Biochemist: What surface does this minibinder cover on its target, the YCII-related domain-containing protein from Paenibacillaceae?

Structural biologist: It lies across one side of a helix, some neighbouring strand residues, a polar loop and a loop bearing a tryptophan. The structures and outcomes here all come from computer prediction, with no experimental measurement behind them.

Biochemist: The target sequence is: MKLFAVFLRNQNQEHAQEHLQAHIDYLSGLRAEGKVLANGRLLEGWGGIVLFRGSNLDEVLELVKQDPFVIHEVRSYEIFEWDAKWAPNVTIS

The starting binder is: MSLREELLEALDDLEFMLRYARARGDEEMIKAVRADIVLARAILADVDAGNEAKARQLYELLEEAGAFNFPEEKRRALAREARRAERERRRR

Co-folded model of the target and the binder:
């Protein structure tokens, strides 16, 4: 399985209210299925980051496109497969 | 401080930031600030309709989702800077 960093950039976020709960539920479901390892807002603003685990880019792209915030253009997305280097003996929590 | 007072304070900050961005011709910042104004006004409308519990829940969920371009701490810092810059220009 590969890792993908996804930046969900605020685009037409004045419409976020209408799709907010569906977006929250969608990402929560992906976390429960182990397809999203973590997600969260950027504390500096502008949007959020989602860490995907998947077999290939096309799989992750299809999942990103199903996000209600993406469907309704509340956010745009950028997807990068990345070769993460983990510090020795570091537990991510 | 009431939710209404919080939102009015946020809107005041955003208006100052908007003037600052317009003075600099920063089109991306102008768009981003305007979008946050729309969100803040939507929450304020719920407050004015008497739905304060709903409004507070909406505000918290929008913040957690990162829907605001300028979360509270960032907004306050940018507004302080914008106010300072305007004061310094007037003193010169």
């Amino acid at each position: 399985m590969k890792l993908f960093a996804v930046f969900l950039r605020n685009q037409n976020q004045e419409h976020a209210q209408e799709h907010l709960q569906a977006h929250i539920d969608y990402l929560s479901g992906l976390r429960a299925e182990g397809k999203v390892l973590a997600n969260g807002r950027l504390l500096e603003g502008w949007g959020g980051i989602v860490l995907f685990r998947g077999s290939n880019l096309d799989e992750v792209l299809e999942l990103v496109k199903q996000d209600p915030f993406v469907i309704h253009e509340v956010r745009s997305y950028e997807i990068f497969e990345w070769d993460a280097k983990w510090a020795p003996n570091v537990t991510i929590s | 401080m009431s939710l209404r007072e919080e939102l009015l304070e946020a809107l005041d900050d955003l208006e100052f930031m908007l003037r600052y961005a317009r003075a600099r011709g920063d089109e991306e910042m102008i768009k981003a600030v305007r979008a946050d104004i729309v969100l803040a006004r939507a929450i304020l409308a719920d407050v004015d309709a008497g739905n304060e519990a709903k409004a507070r829940q909406l505000y918290e969920l929008l913040e957690e989702a990162g829907a605001f371009n300028f979360p509270e701490e960032k907004r306050r810092a940018l507004a302080r800077e914008a106010r300072r810059a305007e004061r310094e220009r007037r003193r010169r």

Each variant is compared with the best design so far, the incumbent. What does E64V do, in the binder's third helix?

Structural biologist: Predicted affinity decreases sharply. E64 only grazes target R41, and with valine the binder has no reliable placement. So light a contact hardly explains the loss, though valine does remove a charge and favors helices less.

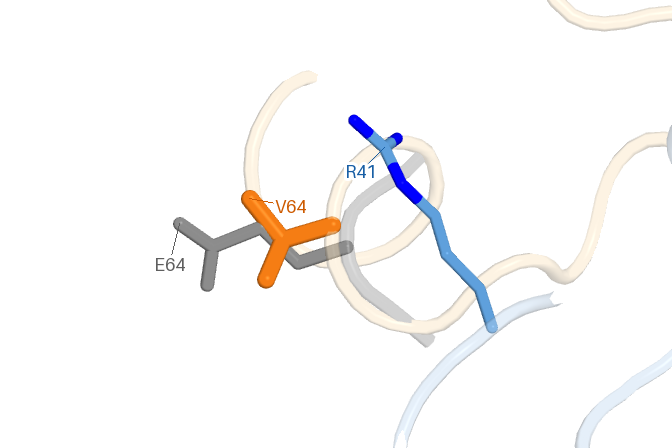
E64V overlaid on the earlier pose near target R41, with the old side chain gray, the new one orange and target residues blue. Dashes in these pictures mark polar contacts in a single prediction; a bond that most other predictions lack is treated as absent in the text.

Biochemist: And A65L/N69I, in that helix and the following loop?

Structural biologist: The pair is expected to reduce affinity greatly. The backbone of A65 hydrogen-bonds to target R75, while N69 bonds to target N10 and rests against W46. The variant's docking is uncertain, and either swap could be responsible.

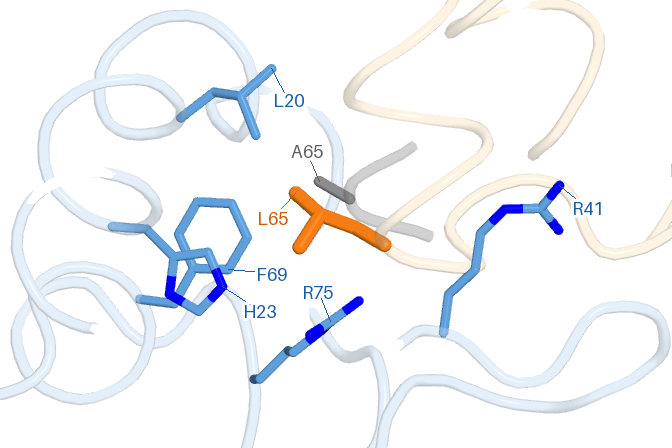
A65L with target L20, H23, R41 and R75.

Biochemist: What about A65M by itself?

Structural biologist: Predicted affinity is about the same. Methionine keeps the backbone bond to target R75 and reaches L20 and I24 on the target helix. There is apparently room for a longer side chain, but the added contact brings no clear gain, so alanine stays.

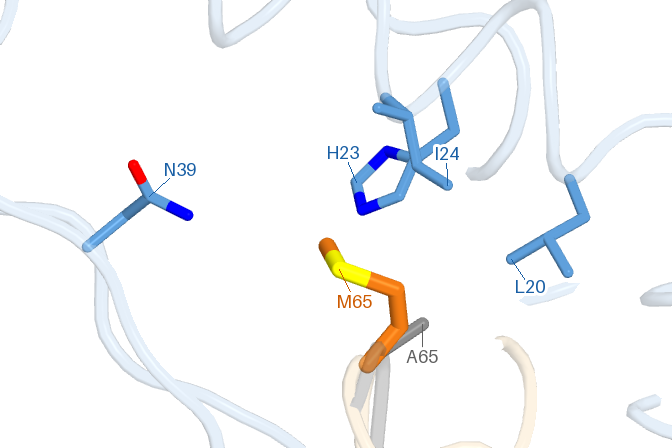
A65M with target L20, H23, I24 and N39.

Biochemist: How does L61Y fare, also in the third helix?

Structural biologist: It is expected to reduce affinity. Leucine and tyrosine both lie against target L20 and I24, so the contacts don't explain the difference. A rigid ring with a hydroxyl may suit that aliphatic patch less well.

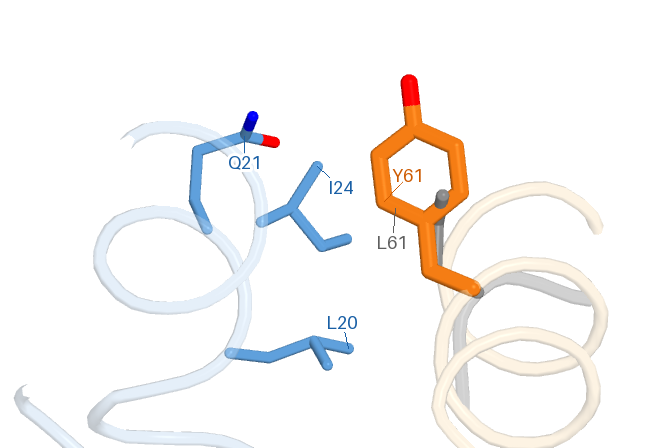
L61Y with target L20, Q21 and I24.

Biochemist: Take E63D/G66D, which puts aspartates in the helix and the loop.

Structural biologist: Predicted affinity decreases. E63 holds target R41 through a salt bridge and a backbone hydrogen bond, and the G66 backbone bonds to target N10 and R75. The variant cannot be placed with confidence. A shorter acid might miss R41, or a side chain at 66 might crowd the turn.

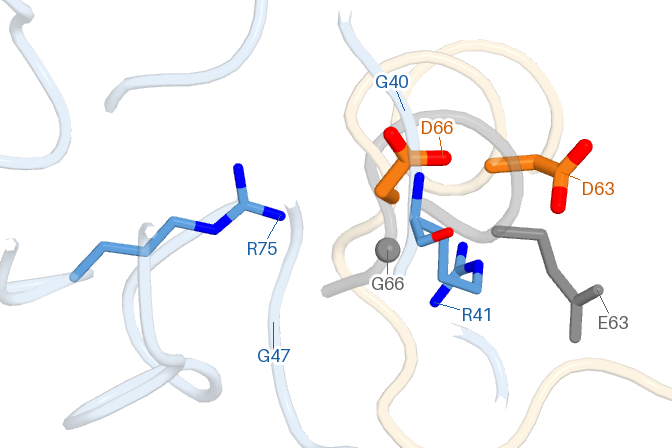
E63D/G66D with target G40, R41, G47 and R75.

Biochemist: And K31H, in the second helix, combined as K31H/G66N?

Structural biologist: Here predicted affinity decreases steeply, and no dependable binding mode emerges. K31 only brushes target Q11, whereas G66 makes those backbone bonds. I suspect the turn needs glycine's small size and flexibility, but neither glycine replacement comes alone.

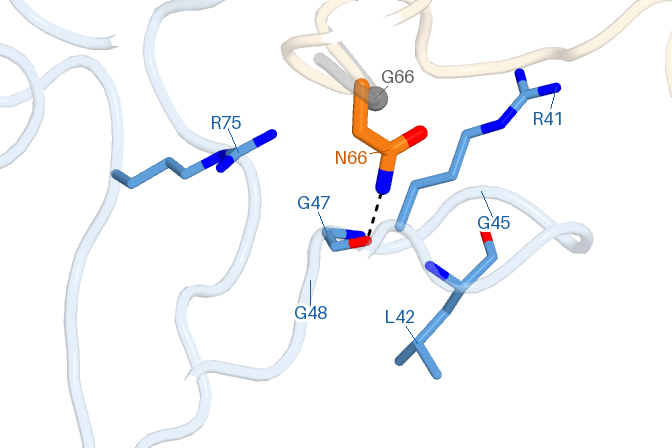
G66N with target R41, L42, G45, G47 and R75.

Biochemist: What happens with F68L in the loop?

Structural biologist: Affinity is expected to decrease. F68 makes only glancing contact with target N10, G45 and W46, yet leucine leaves the docking unresolved. Perhaps the ring supports the shape of the binder's own loop.

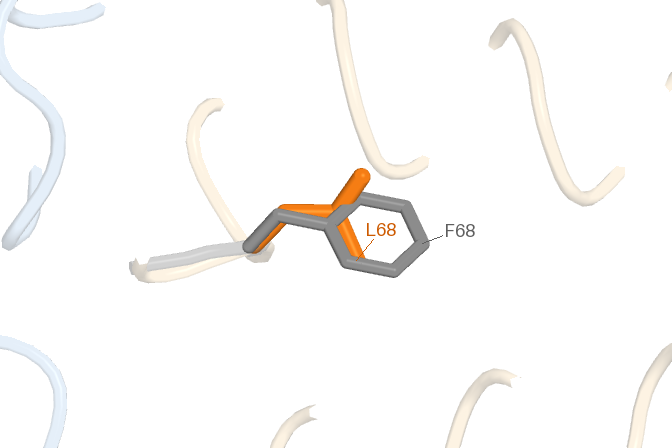
F68L, with no target residue close enough to be drawn.

Biochemist: How about N69I on its own?

Structural biologist: A large decrease in predicted affinity follows, again without a trustworthy pose. Isoleucine could still offer a nonpolar surface to target W46, but its side chain cannot hydrogen-bond to N10, so polarity probably matters here. This swap could account for the A65L/N69I result, leaving the effect of A65L unknown.

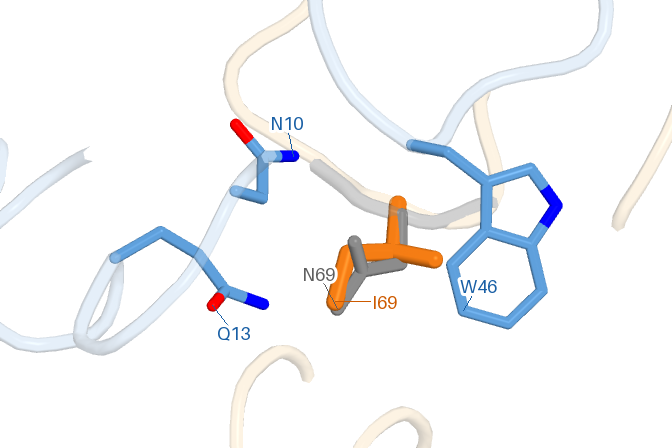
N69I overlaid on the earlier pose, with target N10, Q13 and W46.

Biochemist: What do you get for L39K/A67Y, in the second helix and the loop?

Structural biologist: They are expected to reduce affinity severely. L39 nestles against target Q13 and E14, and the A67 backbone bonds to target N10. The variant finds no convincing position, so there is no sign of a lysine pairing with E14. Lost packing or tyrosine's bulk could each be at fault.

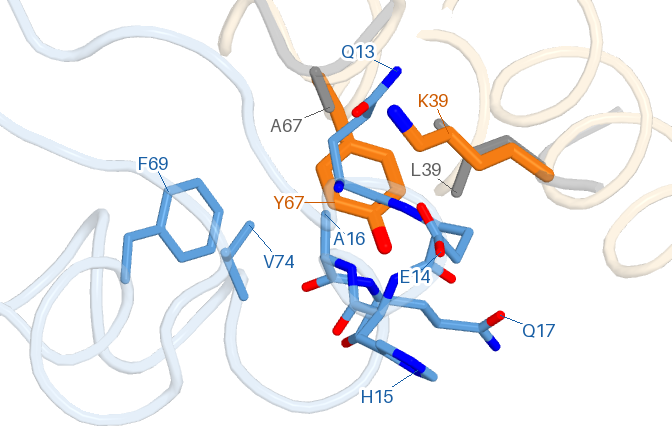
L39K/A67Y overlaid on the earlier pose, with target Q13, E14, A16 and Q17.

Biochemist: And E63W/F68Q?

Structural biologist: Predicted affinity decreases substantially, with the binder's placement in doubt. Tryptophan cannot make the salt bridge to target R41, and glutamine removes the ring that skims target N10, G45 and W46. Their effects can't be separated.

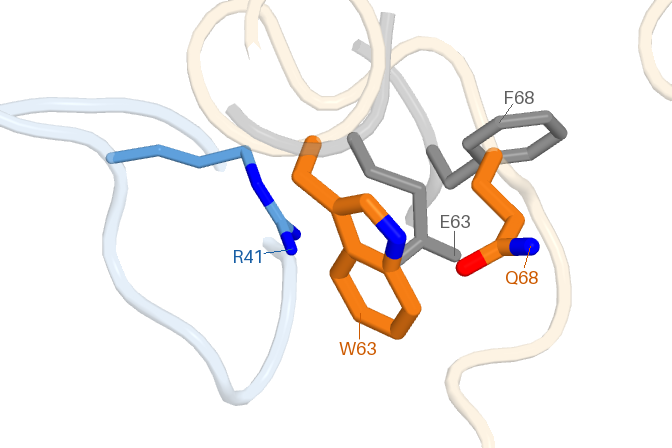
E63W/F68Q with target R41.

Biochemist: What of E64M/K74S, which extends into the fourth helix?

Structural biologist: That is expected to reduce affinity. Serine gives up the salt bridge from K74 to target E44, and methionine removes the acid near target R41. The resulting complex is uncertain, and either lost charge might contribute.

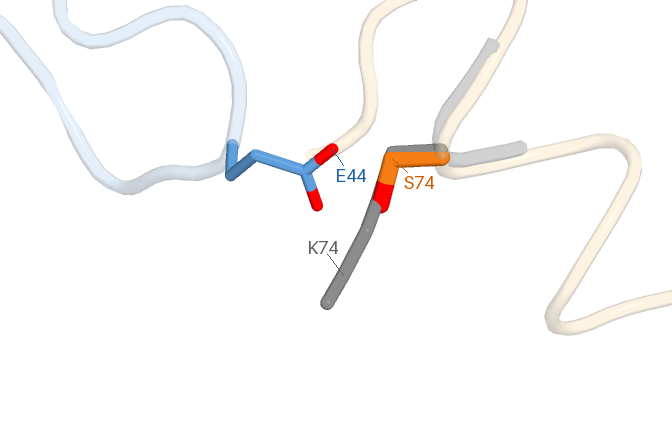
K74S with target E44.

Biochemist: How does E64D/N69T compare?

Structural biologist: It is expected to enhance affinity, and becomes the incumbent. D64 remains an acid at the fringe of target R41. T69 keeps the bond to target N10 and the contact with W46, adding a hydrogen bond to Q13 and a backbone-to-backbone bond with W46. Binder E28 also gains contact with W46, and binder A35 with target E14.

Threonine branches like isoleucine but carries a hydroxyl, which fits a need for polarity at 69. The new bonds point to T69, although the gain belongs to the pair.

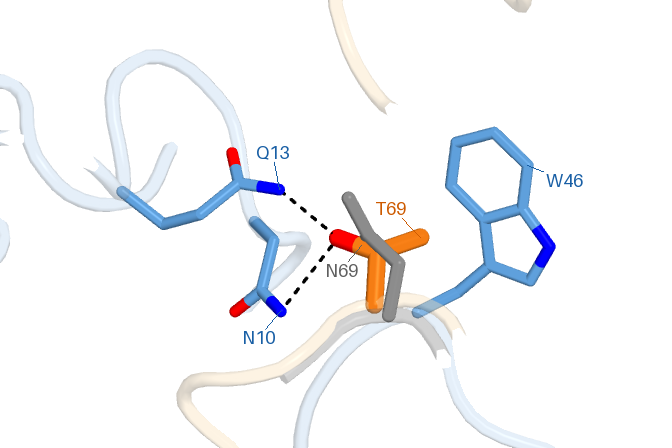
N69T with target N10, Q13 and W46.

Biochemist: On that new background, what does D36Q do in the second helix?

Structural biologist: Predicted affinity decreases dramatically. D36 hydrogen-bonds to target Q13, and the glutamine variant has no credible docking. Glutamine can form hydrogen bonds too, so aspartate's shorter reach or its charge seems to matter.

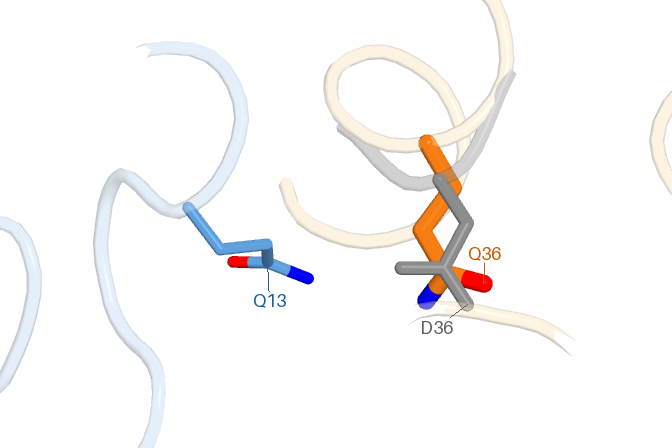
D36Q overlaid on the earlier pose, with target Q13.

Biochemist: And A65N?

Structural biologist: It is expected to enhance affinity greatly, and joins D64 and T69 in the incumbent. Asparagine preserves the backbone bond to target R75 and adds contact with L20 and I24, while binder P71 now meets target L43.

Methionine reaches the same helix residues without benefit, so those contacts alone are no explanation. A compact, polar side chain may suit the end of the binder's helix, though the two swaps also sit in different backgrounds.

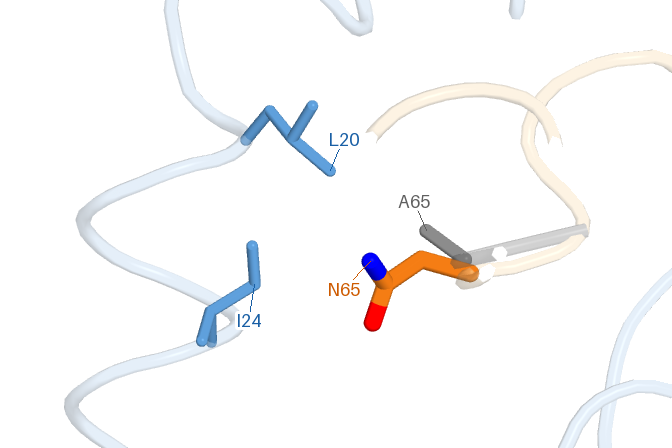
A65N with target L20 and I24.

Biochemist: What is the outcome for L61F/E63W?

Structural biologist: A major decrease in predicted affinity, with no settled pose. In this incumbent L61 only lightly touches target L20, Q21 and I24, while E63 still grips R41. Losing that salt bridge is a plausible cause, but the other aromatic tried at 61 also does poorly.

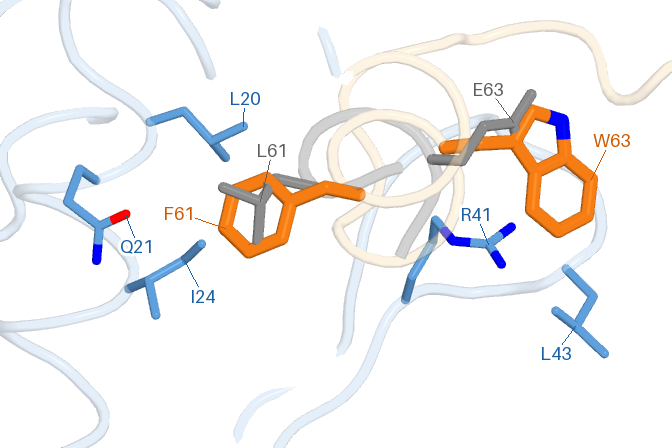
L61F/E63W with target L20, Q21, I24, R41 and L43.

Biochemist: Back in the second helix, what about A32F?

Structural biologist: Predicted affinity is essentially unchanged. Phenylalanine retains the backbone bond to target Q13 and the contact with W46, and extends to N10 and Q11. However, binder K31 loses its bond to target N12, and P71 trades target L43 for E44. Gains and losses may cancel, and the incumbent keeps alanine.

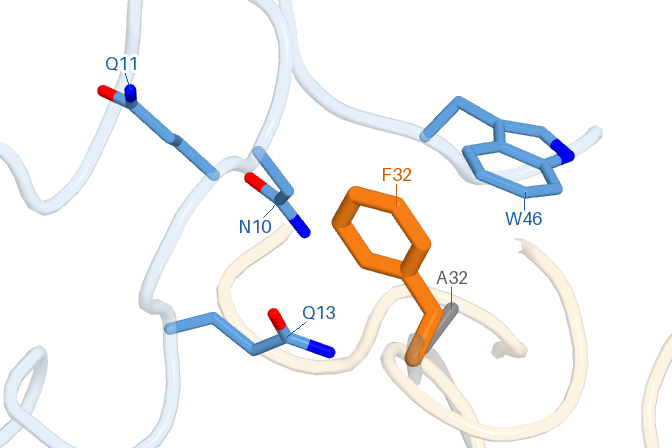
A32F with target N10, Q11, Q13 and W46.

Biochemist: How does L58E do, in the third helix?

Structural biologist: Predicted affinity increases, so E58 is carried forward. Leucine simply leans against target Q17. Glutamate maintains that contact and adds a hydrogen bond, which probably makes it a better match for the glutamine's amide.

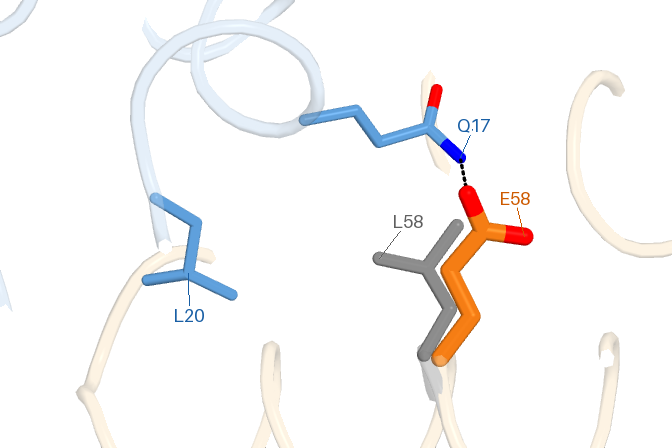
L58E with target Q17 and L20.

Biochemist: And A35L, in the second helix?

Structural biologist: It is expected to reduce affinity by a wide margin. Alanine fits against target Q13 and E14, but leucine keeps only Q13. Binder K31 also loses its hydrogen bonds to target N12 and the backbone of Q11. The extra bulk likely pushes the helix and the target loop apart.

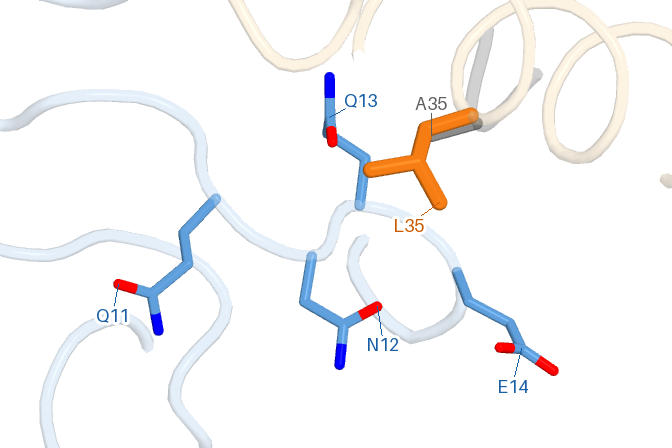
A35L with target Q11, N12, Q13 and E14.

Biochemist: What does F70H do in the loop?

Structural biologist: Predicted affinity decreases heavily. F70 sits against target W46, and with histidine the complex is no longer well defined. A smaller, more polar ring is presumably a poorer partner for the tryptophan.

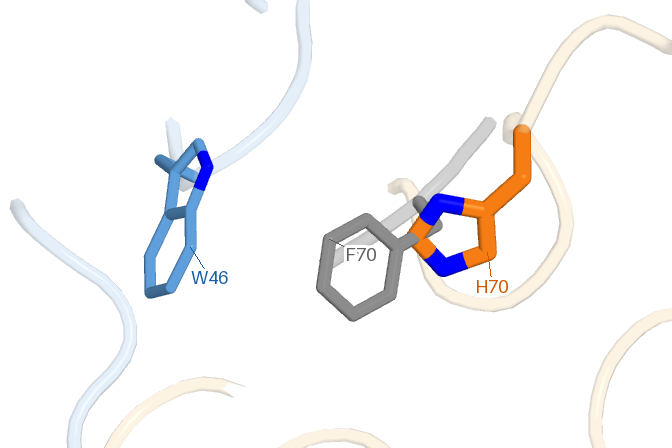
F70H overlaid on the earlier pose, with target W46.

Biochemist: Which design is best overall?

Structural biologist: The one carrying L58E/E64D/A65N/N69T. Its predicted affinity is far above the starting binder's, and its interface is modelled with confidence.

Its sequence is: MSLREELLEALDDLEFMLRYARARGDEEMIKAVRADIVLARAILADVDAGNEAKARQEYELLEDNGAFTFPEEKRRALAREARRAERERRRR

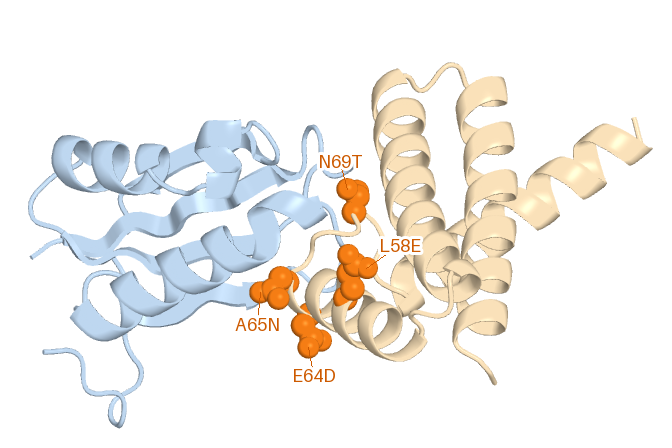
The final complex, with the target pale blue, the binder pale orange and side chains that differ from the start as orange spheres.

Biochemist: So what does this target want from a binder?

Structural biologist: The predictions favor a close polar fit to target residues N10 through E14. On the binder, that means a small residue at 35, aspartate at 36 and a hydrogen-bonding side chain at 69, with threonine in the best design. The backbones of G66 and A67 bond to target N10, and binder K31 and L39 line the same stretch. Target W46 is covered by the binder's second helix and loop, where phenylalanine is preferred to histidine at 70.

Along the target helix, the predictions favor glutamate at binder position 58 facing Q17, and asparagine at 65 beside L20 and I24. Binder E63, K74 and E28 form salt bridges with target R41, E44 and R9, though none is tested in isolation. An acid at 64 and phenylalanine at 68 also look worth keeping despite their light contacts.

They argue against bulk at binder position 35, aromatics at 61, and purely hydrophobic side chains at 64 or 69. Replacing G66 looks risky too, on the evidence of paired swaps. Extra contact from a larger hydrophobic residue, as at 32 or 65, is not enough by itself to raise predicted affinity.